# Reshaping a minibinder against NrdR

The target is the transcriptional repressor NrdR from Chlamydia caviae.

Target sequence: MQCPFCNHGELKVIDSRNAPEANAIKRRRECLNCGQRFTTFETVELTLQVLKRDGRYENFQESKLINGLNAASSHTRIGQDQVHAIASNVKSELLGKQNREISTKEIGELVMKYLKKADMIAYIRFACVYRRFKDVGELMEVLLSATPDMEK

Starting binder: DKEYARLFMNEVIKAALQALKNFAGDGDLESVEKLEGFMKEILAKQAPKLSKKQQKKYKRMFKKMFKDAKKRVKKRQKELAAQ

Predicted starting complex, target first:
């Protein structure tokens, strides 16, 4: 960790307190080079590995999920608060599986579950990008899910 | 709520075009005709929220897209039969 003012690496902790509302440890720090004081938060980070379609692994990035949700939700009834709520719910469910590895397929199906409840346009739009329908049957399944009154 | 219905129909059409373009060679005429019928039902359900002009536009778009899709299926079936 480096001082945010002068980038010096030698810092001292002058106070530590629990911040239970943020599930974190709040620390007051002082730079040994410039004397500036600042606050840091220590939080728990759980790393998820994503198995890509080509067999490579990469770390799960919530920002990539949010970017995909933003693209799907453009000009829909989904606002930014809902985008972040969906992303948080998806992340929580993935962490709750106790697996350190997840596939892009698992992430996409979970996103579609939440989008189906939120907005039919966003649901269809995401499905077109994510599933890249190979046949008419796959499309029919998505459309039936998006128009439930037609199943009657 | 008329604007939402229009946006919804546009997304359904985009999805149908993707599926018909990505048709991977196992498609048959029956499957294309089932999708065509289903999309006509979707339009019928949205019709009260759409203008007559919009309804005619979507009907014309459906005719063109499914005519083209049926031609591709028939052409592919002829090519496979010639092998």
């Amino acid at each position: 960790m480096q001082c945010p003012f002068c980038n010096h690496g030698e810092l001292k902790v002058i106070d530590s307190r629990n911040a239970p509302e943020a599930n974190a440890i709040k620390r007051r720090r002082e730079c040994l080079n410039c004397g500036q004081r600042f606050t840091t938060f220590e939080t728990v980070e759980l790393t998820l590995q994503v198995l890509k379609r080509d067999g490579r692994y990469e770390n799960f990035q919530e920002s990539k999920l949010i970017n995909g949700l933003n693209a799907a939700s453009s000009h829909t009834r989904i606002g930014q608060d809902q985008v972040h709520a969906i992303a948080s719910n998806v992340k929580s469910e993935l962490l709750g599986k106790q697996n350190r590895e997840i596939s892009t397929k698992e992430i996409g199906e979970l996103v579609m579950k939440y989008l189906k409840k939120a907005d039919m346009i966003a649901y269809i739009r995401f499905a077109c990008v994510y599933r890249r329908f190979k046949d008419v049957g796959e499309l029919m399944e998505v459309l039936l899910s998006a128009t439930p009154d037609m199943e009657k | 709520d008329k604007e939402y219905a229009r946006l919804f129909m546009n997304e359904v059409i985009k999805a149908a075009l993707q599926a018909l373009k990505n048709f991977a060679g196992d498609g048959d005429l029956e499957s294309v005709e089932k999708l065509e019928g289903f999309m006509k039902e979707i339009l019928a359900k949205q019709a009260p929220k759409l203008s007559k002009k919009q309804q005619k536009k979507y009907k014309r778009m459906f005719k063109k897209m499914f005519k083209d899709a049926k031609k591709r299926v028939k052409k592919r079936q002829k090519e496979l039969a010639a092998q």

All structures and effects on binding described here are computed, not measured.

## Step 1: Position 18

The binder takes valine in place of Gln18, which rests against the target's Cys128 and hydrogen-bonds to its backbone. Predicted binding is about equivalent to that of the starting design. Val18 only grazes the target's Phe133, so the hydrogen bond appears dispensable. The starting design remains the parent sequence, the best so far and the basis for the next step.

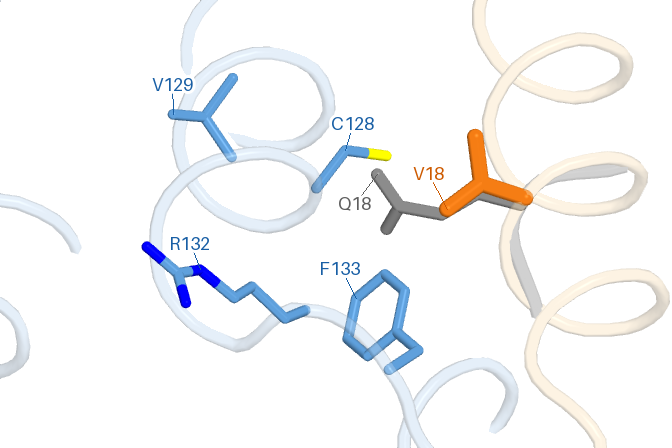
Valine (orange) in place of Gln18 (gray), with target Cys128, Val129, Arg132 and Phe133 in blue. Each close-up shows one of several predicted models, with close polar atoms joined by dashes; a bond that most other predictions lack is treated as absent in the text.

## Step 2: Positions 1, 19 and 35

Three substitutions come together: tyrosine in place of Asp1, histidine in place of Ala19 and valine in place of Leu35. Asp1 has no lasting target contact, Ala19 touches the target's Leu139, and Leu35 meets its Val136, Leu139 and Met140.

Assuming the binder acquires all three, the complex is predicted to be far less stable, and none is kept. No reliable bound structure emerges. Histidine may crowd the hydrophobic patch or valine may underfill it, but their effects cannot be separated.

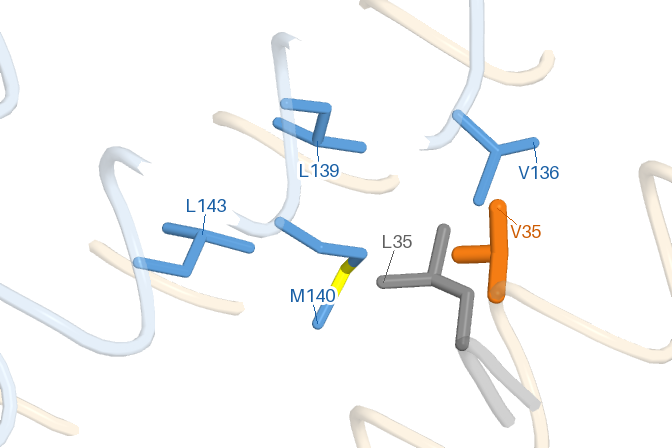
Valine in place of Leu35, with target Val136, Leu139, Met140 and Leu143.

## Step 3: Position 38

Leucine goes in place of Phe38, which lies on the binder's second helix against the target's Met140, Leu143, Leu144 and Met150. With this substitution, modelled binding improves. Leu38 keeps those partners except Met150, and binder Lys34 now reaches target Met140. The smaller, branched side chain may fit this helical surface better than a flat ring. Leu38 joins the parent sequence.

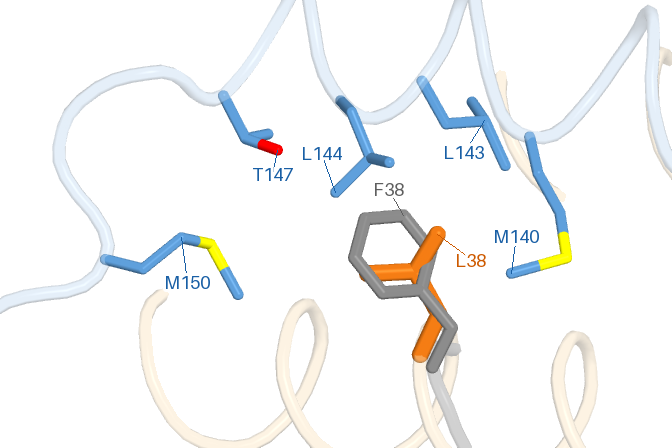
Leucine in place of Phe38, with target Met140, Leu143, Leu144 and Met150.

## Step 4: Positions 11 and 41

This step puts alanine in place of Glu11 and lysine in place of Glu41. Glu11 lies against the target's Ile121 and Ile124 and forms a salt bridge with its Arg125, while Glu41 touches target Met150.

The pair is expected to make a tighter binder, and both are carried forward. Ala11 retains target Ile124, and Lys41 brushes target Met150 and Lys152. Holding a carboxylate beside hydrophobic residues may cost more than the salt bridge repays, though either substitution could account for the gain.

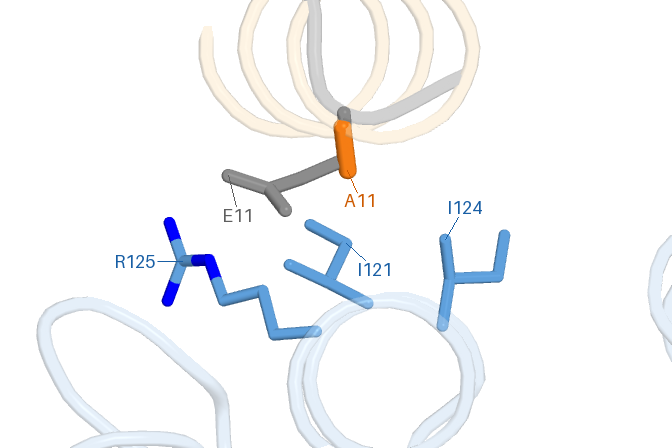
Alanine in place of Glu11, with target Ile121, Ile124 and Arg125.

## Step 5: Positions 7 and 31

Next come lysine in place of Leu7 and alanine in place of Ser31. Leu7 skims the target's His75, Ile121 and Arg125, and Ser31 skims its Val136. Under these substitutions, predicted binding is essentially unaffected. Lys7 hydrogen-bonds to the backbone of target His75 and Ala31 settles on Val136, but binder Tyr4 loses a hydrogen bond to target Arg77. Gains and losses may cancel, and the parent sequence stands.

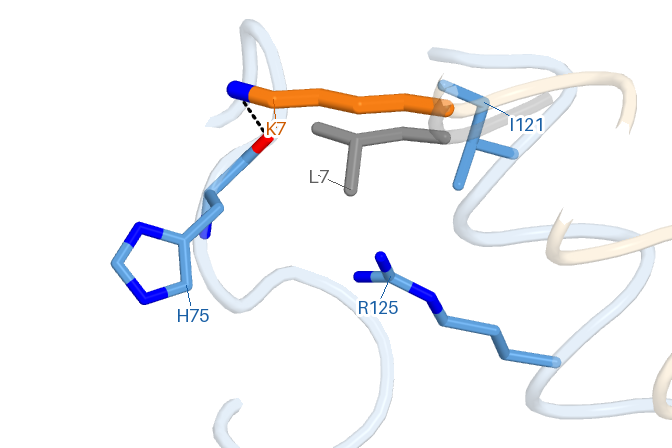
Lysine in place of Leu7, with target His75, Ile121 and Arg125.

## Step 6: Position 7

The binder now takes tyrosine in place of Leu7, which has the same light contacts. Against the parent sequence, the prediction is slightly better. Tyr7 both leans on the target's His75 and hydrogen-bonds to it, suggesting that a long ring with a polar tip suits this loop. Tyr7 is kept.

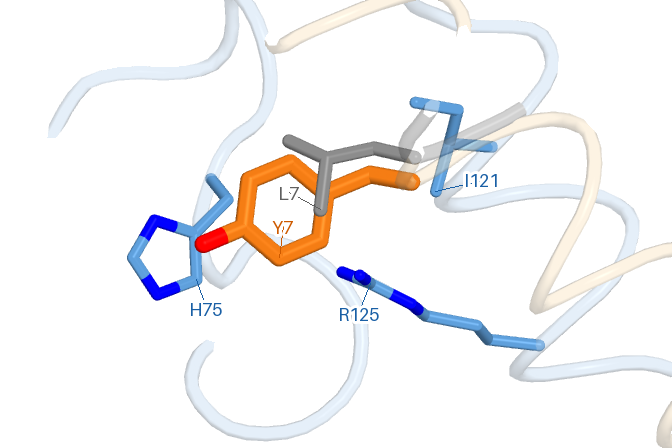
Tyrosine in place of Leu7, with target His75, Ile121 and Arg125.

## Step 7: Position 26

Alanine goes in place of Asp26, whose negative charge sits near the target's Asp135. With this substitution, the modelled complex is about as stable as before. Ala26 makes no lasting target contact, and any relief of repulsion seems too small to matter alone. The parent sequence keeps Asp26.

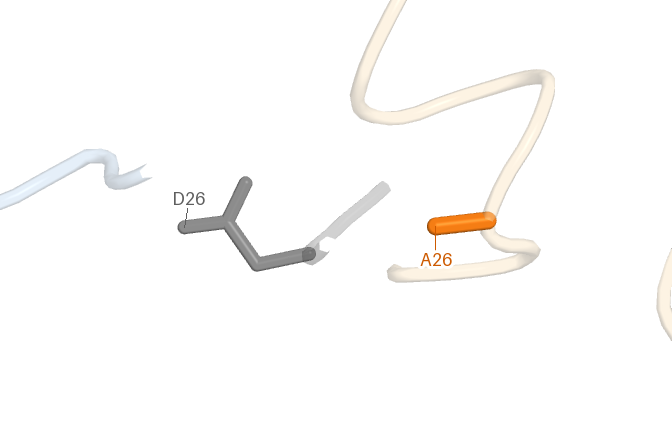
Alanine in place of Asp26, with the old binder laid onto the new pose.

## Step 8: Position 19

This step puts glycine in place of Ala19, whose methyl group touches the target's Leu139. If it were made, binding would be expected to stay much the same. Gly19 only brushes target Phe133 and Leu139, so the methyl group probably contributes little. The substitution is set aside.

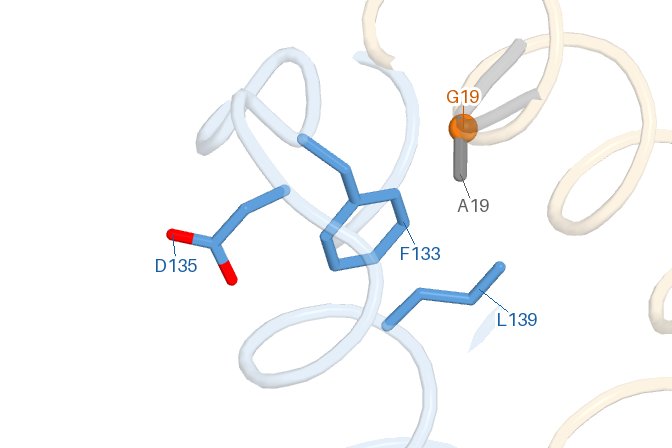
Glycine in place of Ala19, with target Phe133, Asp135 and Leu139.

## Step 9: Position 22

Aspartate goes in place of Asn22, which hydrogen-bonds to the backbone of target Phe133 and rests on its neighbour Lys134. The predicted binder is neither clearly tighter nor looser. Asp22 hardly reaches either residue, while binder Lys41 gains a salt bridge with target Glu151 that may compensate. Asn22 stays.

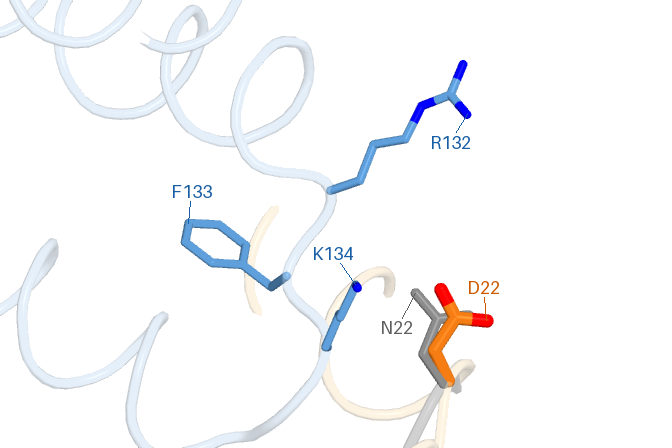
Aspartate in place of Asn22, with target Arg132, Phe133 and Lys134.

## Step 10: Position 18

The binder takes phenylalanine in place of Gln18, which now touches the target's Cys128 and Arg132 and hydrogen-bonds to its backbone at Cys128 and Phe133. Under this substitution, computed binding is little changed. The ring lies against all three residues, apparently trading hydrogen bonds for packing of similar worth. Gln18 stays.

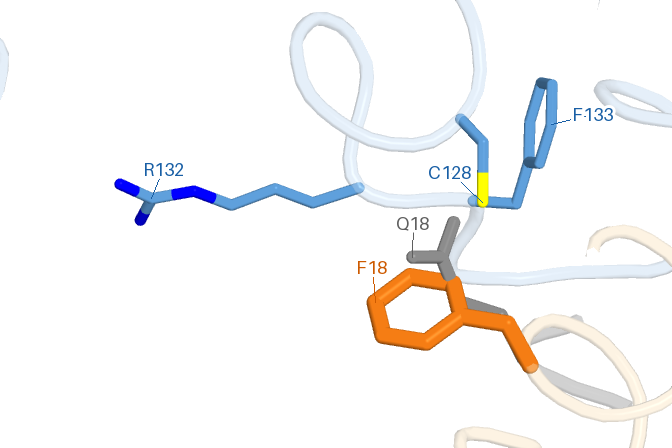
Phenylalanine in place of Gln18, with target Cys128, Arg132 and Phe133.

## Step 11: Position 24

Isoleucine goes in place of Ala24, which just grazes the target's Lys134. Compared with the parent sequence, predicted binding is worse, so Ala24 stays. Ile24 finds no steady partner on the target, and binder Phe8 and Ala19 lose contact with target Met120 and Leu139, respectively. The bulkier side chain may shift the first helix, but its own contacts do not explain the loss.

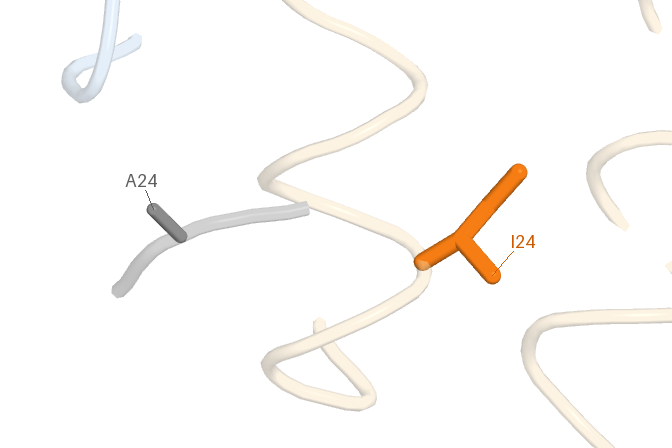
Isoleucine in place of Ala24, with the old binder laid onto the new pose.

## Step 12: Position 4

This step puts glutamate in place of Tyr4, which lies against the target's Arg77, Asp119 and Ile121 and hydrogen-bonds to Asp119. Assuming the binder acquires it, the complex is expected to be far less stable. Glu4 forms a salt bridge with Arg77 but brings a negative charge close to Asp119. That repulsion and the lost ring packing probably outweigh the new ion pair. Tyr4 stays.

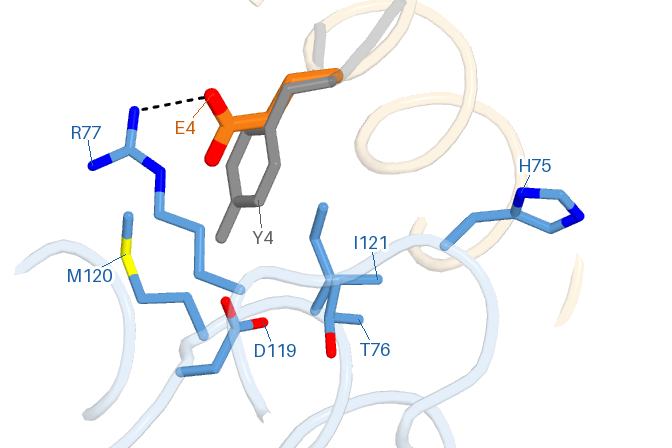
Glutamate in place of Tyr4, with target Arg77, Asp119 and Ile121.

## Step 13: Positions 7, 24 and 33

The binder takes leucine in place of Tyr7, isoleucine in place of Ala24 and leucine in place of Glu33. Tyr7 hydrogen-bonds to target His75, Ala24 grazes target Lys134, and Glu33 has no lasting target contact.

If all three were made, modelled binding would be compromised, so none is kept. Leu7 loses the hydrogen bond, and neither Ile24 nor Leu33 engages the target. Steps 6 and 11 suggest that the first two substitutions contribute, while the effect of Leu33 is unknown.

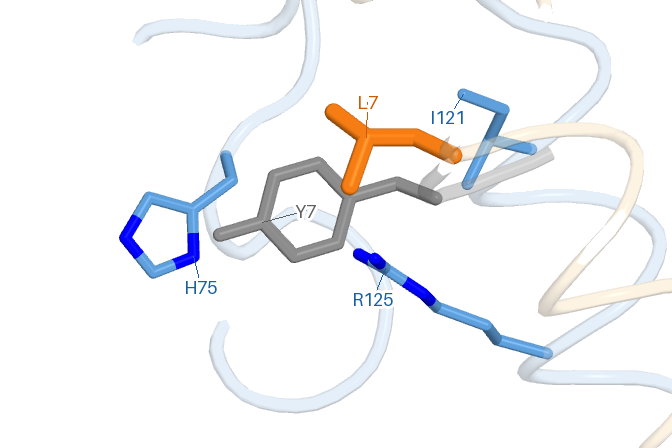
Leucine in place of Tyr7, with target His75, Ile121 and Arg125.

## Step 14: Positions 19, 26 and 31

This step combines glycine in place of Ala19, alanine in place of Asp26 and alanine in place of Ser31. The old residues sit by the target's Leu139, Asp135 and Val136, respectively.

Together they are predicted to make a tighter binder, and all are carried forward. Gly19 brushes target Phe133 and Leu139, Ala26 has no steady target contact, and Ala31 rests on Val136. Binder Phe23 also gains contact with Leu139. Smaller side chains and less repulsion may let this region settle better. No single substitution earns the credit, since each has appeared earlier in a variant with no clear gain.

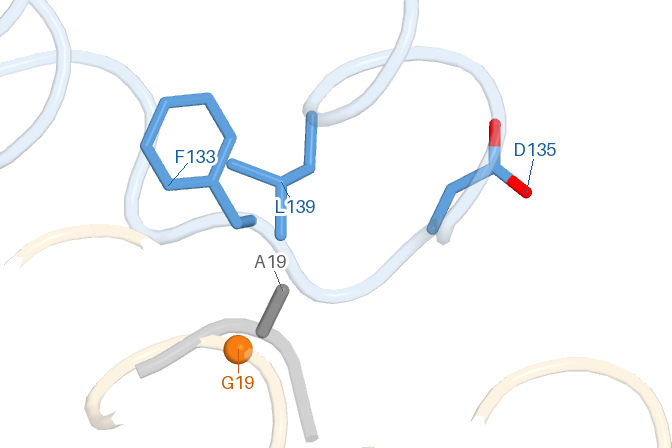
Glycine in place of Ala19, with target Phe133, Asp135 and Leu139.

## Step 15: Position 35

Tyrosine goes in place of Leu35, which now rests on the target's Leu139. Under this substitution, predicted binding is worse. Tyr35 reaches target Leu143 as well, but binder Tyr7, Gln18 and Asn22 each lose an interaction. The larger ring may push the first helix out of position. Leu35 stays.

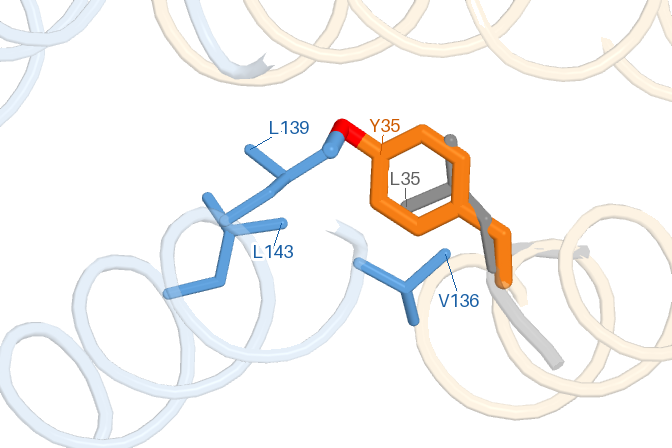
Tyrosine in place of Leu35, with target Val136, Leu139 and Leu143.

## What NrdR wants from a binder

The best design comes from step 14 and is predicted to bind far better than the start. It carries Tyr7, Ala11, Gly19, Ala26, Ala31, Leu38 and Lys41.

Final binder: DKEYARYFMNAVIKAALQGLKNFAGAGDLEAVEKLEGLMKKILAKQAPKLSKKQQKKYKRMFKKMFKDAKKRVKKRQKELAAQ

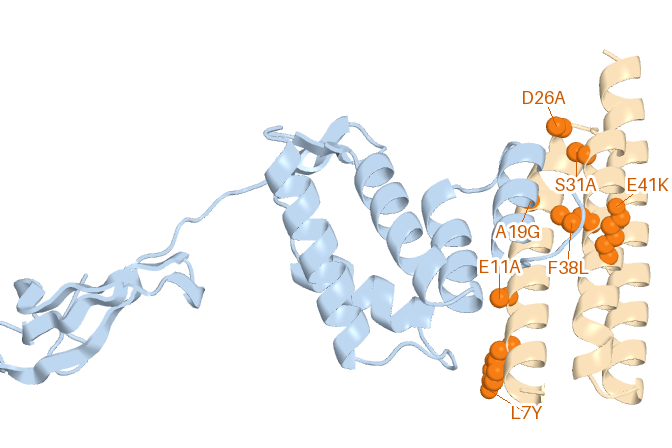
The final complex, with the target pale blue, the binder pale orange and side chains that differ from the start as orange spheres.

On the binder's first helix, the predictions favor tyrosine at position 4, against target Arg77, Asp119 and Ile121, and more mildly at position 7, against target His75. Binder Phe8, Val12 and Phe23 supply hydrophobic contacts, though no step varies them. Positions 18 and 22 tolerate losing their hydrogen bonds.

On the second helix, the predictions favor leucine over the aromatic residues tried at positions 35 and 38, facing target Leu139, Met140, Leu143 and Leu144. They also favor Ala11 with Lys41 as a pair, and small, uncharged residues at 19, 26 and 31 as a group. They argue against glutamate at 4, isoleucine at 24, tyrosine at 35, and the combination of Tyr1, His19 and Val35.